Scientist: This site on a bacterial DUF3291 domain-containing protein mixes exposed aromatic and aliphatic side chains with lysines and polar strand residues. How does a helical minibinder cover the greasy parts while giving the polar groups partners?

The target sequence: MVVTITSLKLRHLWGYFPLTYLALWVTLQVYKQKGFIKFKNTGFGYDHYTLTAWESEADMKSFSRTGAHVDAMKHAKKLAQEVRILTYKSNALPSWKEVKKLLAEKADRVVTF

The starting binder: MLSPSEKIAAVIVTFFVTHFIQDFVLMVIRERFENNEDYEEEYEELEELFEELFESITEAQVELLQQLLEALEEEEQ

Predicted structure:
């Protein structure tokens, strides 16, 4: 199982609404994707977190190339002041406490805007 | 009788409302318990319970929205 976790820190609290709109489109597409296992998100205020789980890395990469995901990433730079991303293999889903710790310590990618 | 597009709009509005409620409830739980080591196990159980509940609601909303979108596309043929 391949797990991708992301944190997004909003520039402004009103960015919650367009972020939720993007989450809706991603949710609609991810449930149709081959190899999909799990999609969760959480957060309130500035800090928001997303978790996806896939049967293989190829399935995860196929989803990341979809139009909805590409469009979400383009809009994310307008909404976020910071994004952290980590992808790893695991047989268990992390708790949100573990997600926060992993992204603080082991993020593959940290982008500030 | 609501049109397909009116049903789609209603489901989308419902998604926004439930998504906010989900985020708010989990925020309240975290503020109540996350800084209290005495309740760490109870906090994890409660958080998991609500996440499972909200996930079930989201799955139902997504399934319904997908059915409505497919019905709308068939009408356009």
């Amino acid at each position: 199982m391949v797990v991708t976790i992301t944190s997004l820190k909003l520039r402004h609290l009103w960015g919650y609404f367009p972020l939720t709109y993007l989450a809706l489109w991603v949710t609609l597409q991810v449930y149709k994707q081959k190899g999909f296992i799990k999609f969760k998100n959480t957060g309130f205020g500035y800090d928001h977190y997303t978790l996806t789980a896939w049967e293989s890395e190829a399935d995860m990469k196929s989803f990341s190339r979809t139009g909805a995901h590409v469009d979400a990433m383009k809009h994310a730079k307008k909404l976020a002041q910071e994004v952290r991303i980590l992808t790893y293999k695991s047989n268990a889903l992390p708790s949100w406490k573990e997600v926060k710790k992993l992204l603080a310590e082991k993020a593959d990618r940290v982008v500030t805007f | 009788m609501l049109s397909p597009s009116e049903k789609i709009a209603a489901v989308i509005v419902t998604f926004f409302v439930t998504h906010f409620i989900q985020d708010f409830v989990l925020m309240v739980i975290r503020e109540r318990f996350e800084n209290n080591e005495d309740y760490e196990e109870e906090y994890e159980e409660l958080e998991e319970l609500f996440e499972e509940l909200f996930e079930s609601i989201t799955e139902a909303q997504v399934e319904l929205l997908q059915q409505l979108l497919e019905a709308l596309e068939e009408e356009e043929q």

Colleague: It starts with helix 1 along target Tyr16, Thr20, Leu24 and Phe44, and helix 2 reaching target Leu28, Tyr31, Lys40 and Trp96. All structures and binding outcomes here are computed, not measured.

Scientist: The first trial is H19F, in helix 1. How does its affinity compare with the start?

Colleague: It is predicted to fall short. Binder His19 rests against target Thr20, whereas with Phe the complex cannot be placed reliably. A ring unable to hydrogen bond may suit this polar spot poorly.

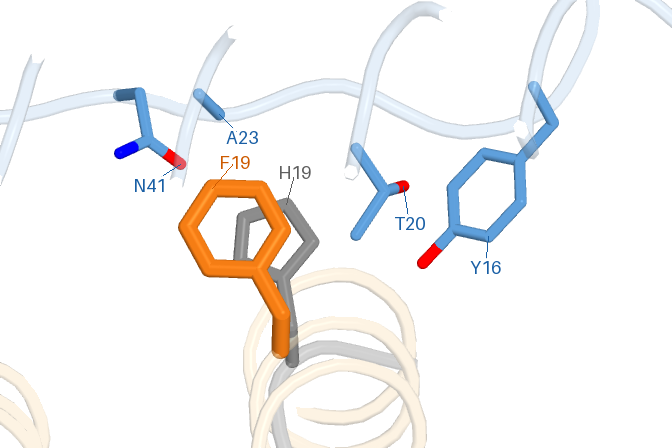
H19F beside target Tyr16, Thr20 and Asn41, with the old side chain gray, the new one orange and target residues blue. These views use one predicted model apiece and draw its polar contacts as dashes; the description keeps to bonds found in a majority of the models.

Scientist: Judge E59D, in helix 2. Does binding drop?

Colleague: No, predicted binding holds about steady. Binder Glu59 lies against target Tyr31, and the shorter Asp hydrogen bonds to it instead, apparently an even trade. The start remains the running best.

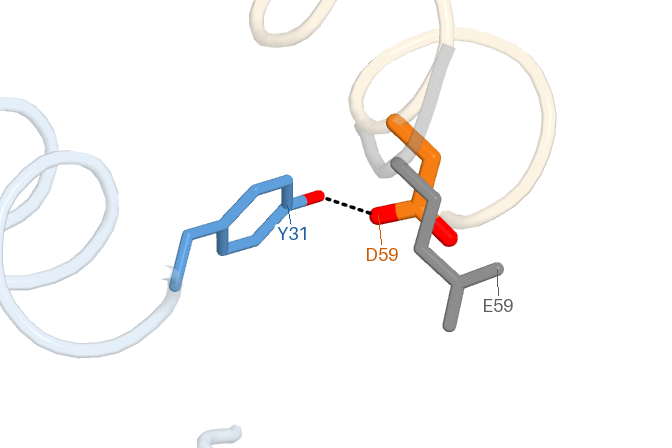
E59D beside target Tyr31.

Scientist: Will the target be bound less tightly after E59K?

Colleague: No, more tightly in the prediction, so this becomes the running best. Lys lies against target Tyr31 as Glu does, which leaves the gain largely unexplained. Elsewhere, binder Phe15, Phe16 and Val62 newly reach target Thr20, Phe17 and Thr27, respectively, hinting at a closer fit.

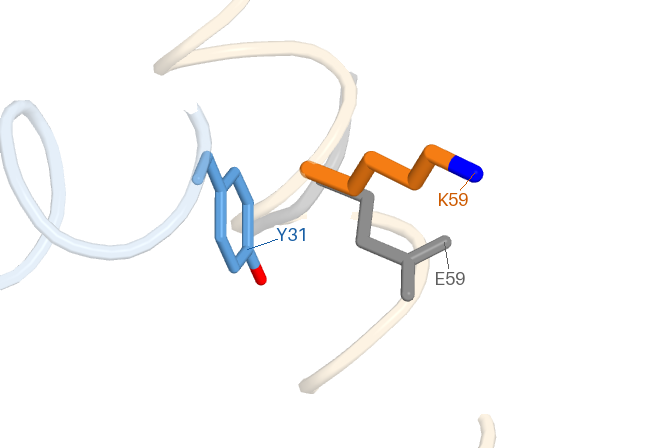
E59K beside target Tyr31.

Scientist: How does D23S, in helix 1, compare with the running best?

Colleague: It falls far short in predicted affinity. Binder Asp23 hydrogen bonds to target Tyr16 and touches Gly43, while Ser yields no dependable arrangement of the complex. This version of the interface may rely on that hydrogen bond.

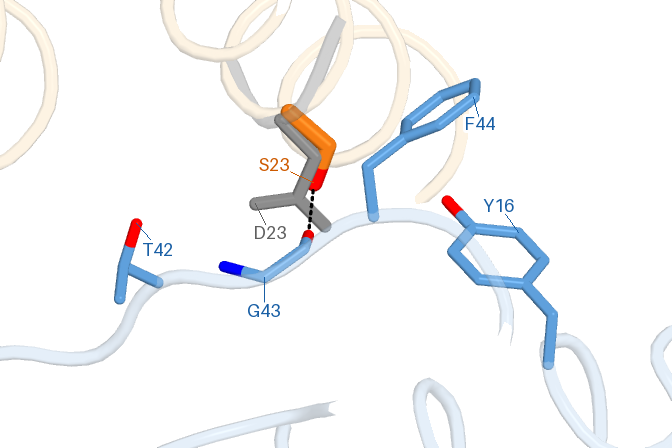
D23S near target Tyr16, Gly43 and Phe44.

Scientist: Take H19Q+F24Q+M27E+Q66S, across both helices. Does binding drop?

Colleague: No, it is expected to stay about level, and the set is not kept. Binder Gln19 still touches target Thr20 and adds a hydrogen bond to Asn41. Binder Gln24 and Glu27 stay against target Phe44, but Ser66 loses the hydrogen bond to the target's Leu28 backbone. Gains and losses may cancel.

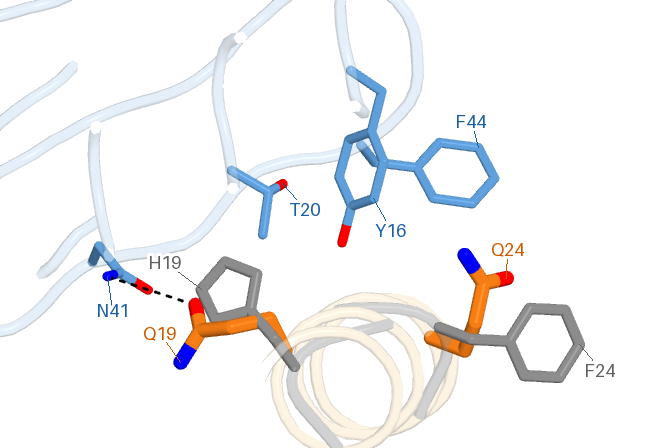
H19Q and F24Q near target Tyr16, Thr20, Asn41 and Phe44.

Scientist: Is the hold looser after D23E+L65I, one change in each helix?

Colleague: Yes, much looser by prediction. In the running best, binder Asp23 meets target Tyr16 and Gly43, and binder Leu65 covers target Leu24 and Leu28. The variant gives no trustworthy placement. Either the longer acid or the branching of Ile could disturb the fit.

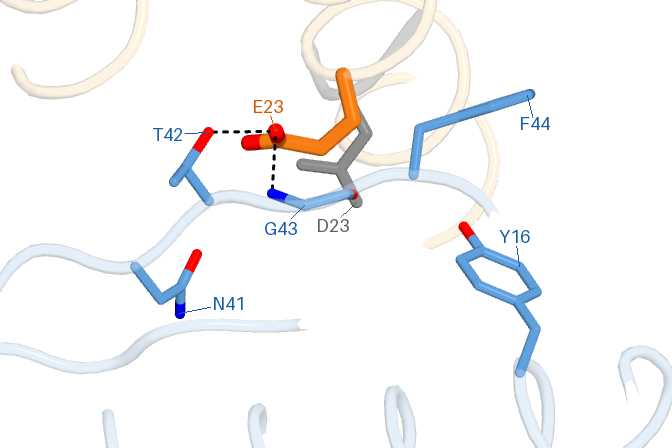
D23E near target Tyr16, Asn41, Gly43 and Phe44.

Scientist: Where does F20Q, in helix 1, stand?

Colleague: Below the running best in modelled affinity. Binder Phe20 touches both target Tyr16 and Phe44, while Gln keeps only Tyr16, and binder Gln66 loses its backbone partner at target Leu28. A polar amide is probably a poorer neighbour for these aromatic rings.

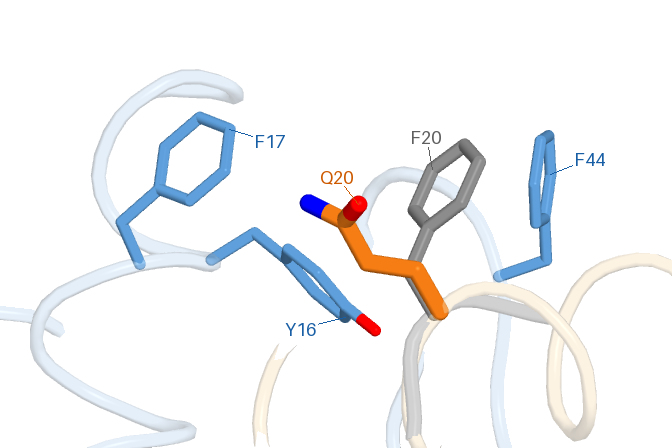
F20Q near target Tyr16, Phe17 and Phe44.

Scientist: Judge E44D, in helix 2. Does binding weaken?

Colleague: No, computed binding is about unchanged. Neither acid makes a lasting contact with the target, so shortening it plausibly matters little. The running best stays.

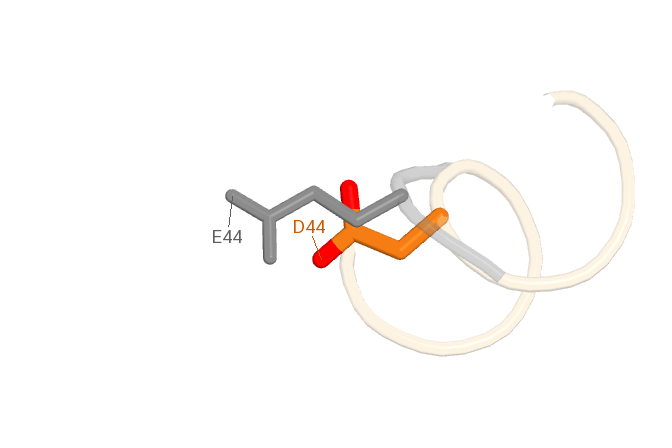
E44D, with no target residue close enough to be drawn.

Scientist: Will E44D+E51S+V62M+E76Q, all in helix 2, loosen the grip?

Colleague: No, the predicted grip tightens, and all four are carried forward. Binder Met62 keeps Val's contacts with target Thr27, Leu28 and Tyr31 and extends to Leu24, as a long, flexible nonpolar chain can. Binder Ser51 gives up Glu's salt bridge with target Lys40, but hydrogen bonds to the Asn41 backbone as well as Trp96. Binder Asp44 now touches target Lys97, and Gln76 has no steady partner. No one change can take the credit.

Helix 1 also rearranges its contacts. Binder Asp23 trades its hydrogen bond to target Tyr16 for one to the Gly45 backbone, and settles against target Phe44.

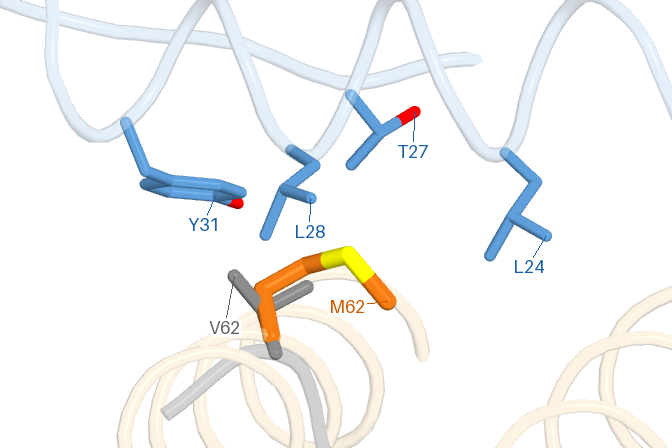
V62M beside target Leu24, Thr27, Leu28 and Tyr31.

Scientist: How does H19Q alone compare?

Colleague: It outperforms the running best in the prediction and replaces it. Binder Gln19 keeps His's contact with target Thr20, hydrogen bonds to Asn41, and adds a backbone hydrogen bond with target Tyr16. Its amide can both donate and accept, probably linking the target's helix and strand in a way Phe cannot.

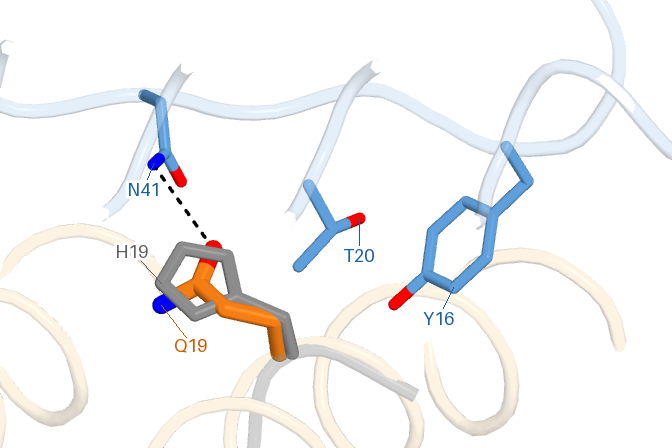
H19Q near target Tyr16, Thr20 and Asn41.

Scientist: Consider F15Y+E48D, in helices 1 and 2. Does binding drop?

Colleague: No, predicted binding climbs, and both are kept. Binder Tyr15 covers target Thr20 and Leu24 just as Phe does. Binder Asp48 loses Glu's salt bridge with target Lys40 but still touches Ser95 and hydrogen bonds to the Trp96 backbone. Binder Glu55 gains a hydrogen bond to target Tyr31. These contacts do not reveal which change helps.

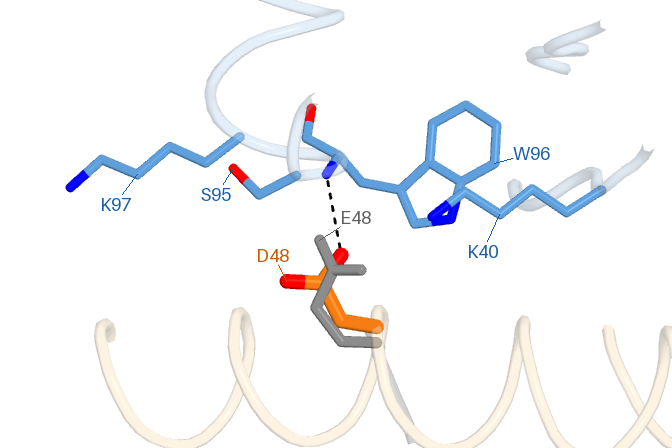
E48D near target Lys40, Ser95, Trp96 and Lys97.

Scientist: Is the target held less tightly after I12L+Y15F+F16M+D48E?

Colleague: Yes, less tightly as modelled. Binder Leu12 and Phe15 keep their predecessors' contacts, Met16 adds target Phe17 to Thr20 and Tyr21, and Glu48 regains the bridge to target Lys40. However, binder Glu55 loses its hydrogen bond to target Tyr31, and Met62 leaves target Leu24. Undoing the previous pair may contribute, but the causes cannot be separated.

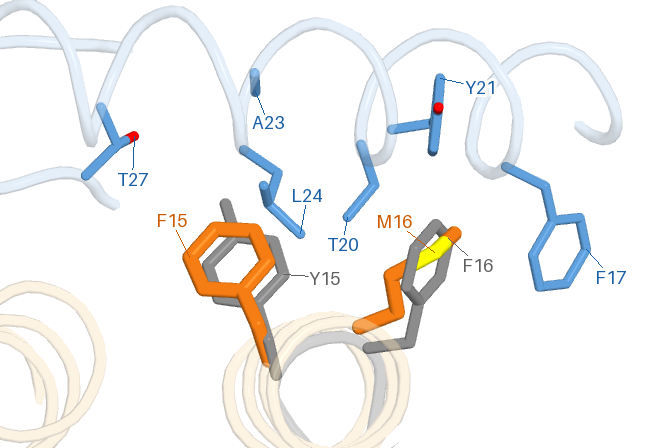
F16M and Y15F near target Phe17, Thr20, Tyr21 and Leu24.

Scientist: How does R30A, in helix 1, fare?

Colleague: Its predicted affinity falls short. Binder Arg30 lies against target Phe44, whereas Ala only grazes target Lys100. Binder Asp23 and Leu26 also lose contact with that ring. Arginine's long chain may help hold the helix against this loop.

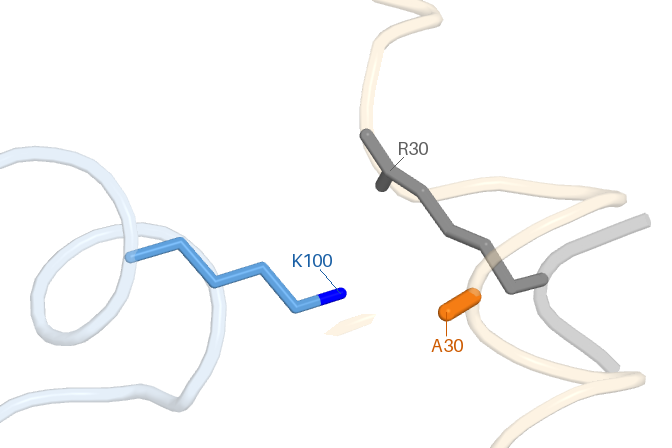
R30A near target Lys100, with the old binder laid onto the new pose.

Scientist: Judge D23L+E47T, one in each helix. Does binding fall?

Colleague: Yes, predicted binding falls sharply. Binder Leu23 keeps target Phe44 and adds Tyr16. Binder Thr47 still touches target Trp96, but lacks Glu's hydrogen bond to Thr42 and salt bridge with Lys100. Binder Gln19 and Gln22 lose hydrogen bonds to target Asn41 too. Those polar losses are a plausible cause, though either change could be responsible.

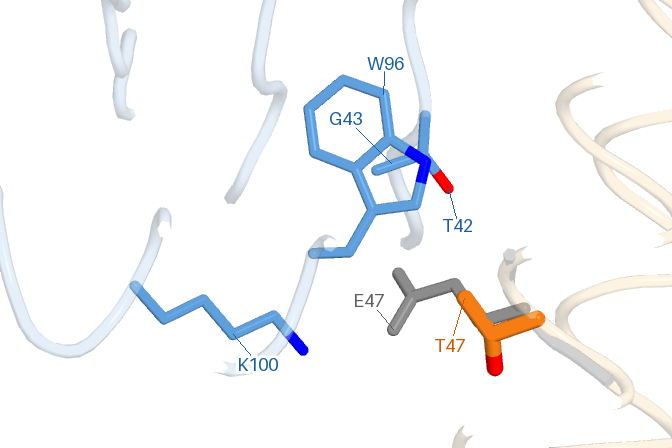
E47T near target Thr42, Gly43, Trp96 and Lys100.

Scientist: Will D48Y, in helix 2, weaken the hold?

Colleague: Yes, a weaker hold is expected. Binder Asp48 touches target Ser95 and hydrogen bonds to the Trp96 backbone, while Tyr merely brushes Lys40. Glu also makes that bond, so a carboxylate seems to suit this helix end better than a bulky ring.

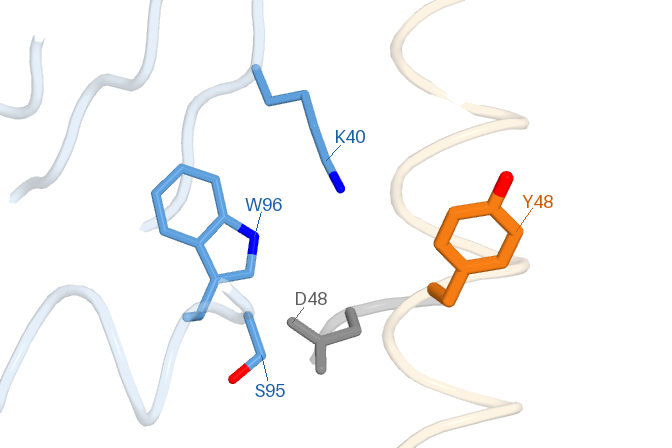
D48Y near target Lys40, Ser95 and Trp96.

Scientist: How does D23S compare on the present running best?

Colleague: It matches it closely in the prediction and is not kept. Binder Ser23 stays against target Phe44 and hydrogen bonds to the Gly43 backbone. The same change is very costly in the earlier design, but here Asp23 has no hydrogen bond to target Tyr16 to lose. Its importance seems to depend on the surrounding interface.

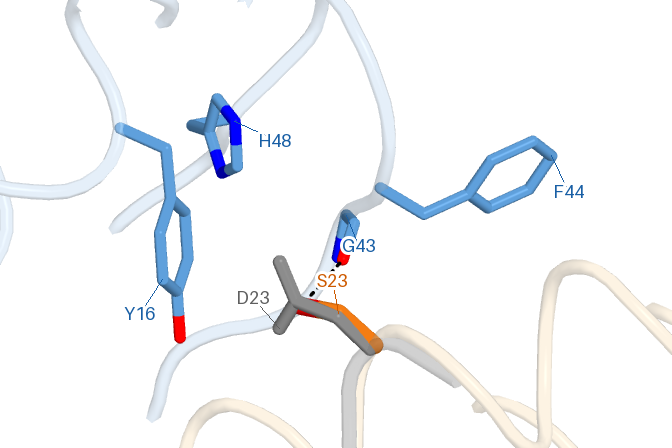
D23S near target Tyr16, Gly43, Phe44 and His48.

Scientist: Take D44E+D48L+K59Y+Q66G, all in helix 2. Does binding drop?

Colleague: Yes, modelled binding drops. Binder Glu44 loses target Lys97, and Leu48 loses Ser95 and Trp96. Binder Tyr59 stays against target Tyr31, while Gly66, like Gln, hardly reaches target Leu28. Losing the acid at 48 fits the D48Y result, but glycine can also destabilize a helix, so the blame is uncertain.

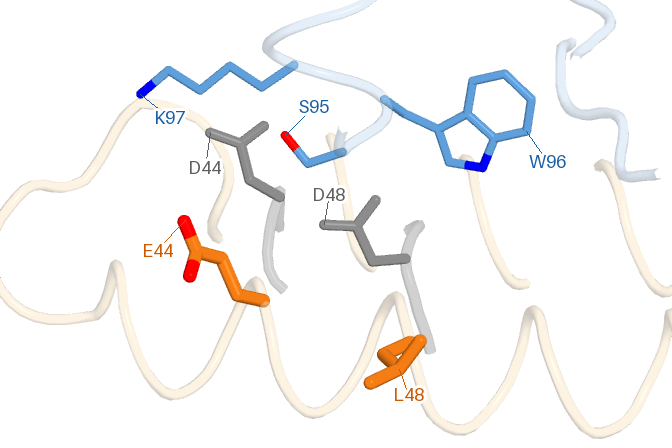
D48L and D44E near target Ser95, Trp96 and Lys97.

Scientist: Which design is best overall?

Colleague: The one carrying F15Y+H19Q+E44D+E48D+E51S+E59K+V62M+E76Q. It is predicted to bind far better than the start, and its interface is modelled with confidence.

Its sequence: MLSPSEKIAAVIVTYFVTQFIQDFVLMVIRERFENNEDYEEEYDELEDLFSELFESITKAQMELLQQLLEALEEEQQ

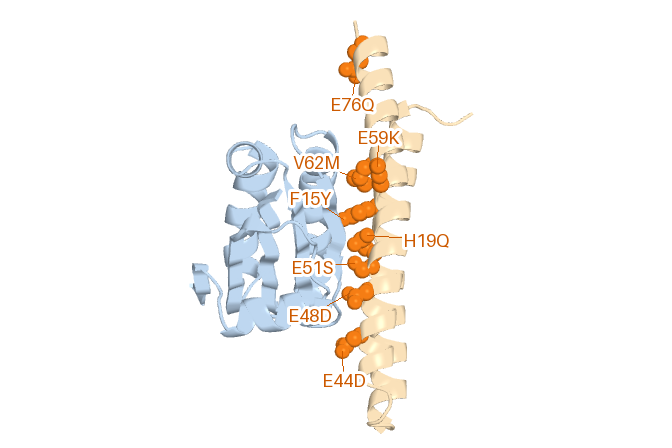
The whole final complex, with the target pale blue, the binder pale orange and side chains that differ from the start as orange spheres.

Scientist: What does this target want from a binder?

Colleague: The predictions favor nonpolar cover for the target helix running from Thr20 to Tyr31, supplied by binder Ile12, Tyr15, Phe16, Met62 and Leu65, though none is tested alone. Single changes support an amide at binder 19 to reach target Asn41, Lys at 59 against target Tyr31, Phe over Gln at 20, and the long Arg30 against target Phe44.

Around target Trp96, they favor an acid at binder 48, alongside Glu47 bridging to target Lys100 and Ser51 reaching the Asn41 backbone. Binder Glu52 and Glu55 pair with the target's strand lysines, although a salt bridge to Lys40 from 48 or 51 appears dispensable.

They disfavor Phe at binder 19, Tyr at 48 and Ala at 30. Position 23 calls for care, since Ser is tolerated only in the later interface, and Glu and Leu each appear only in pairs predicted to bind far worse.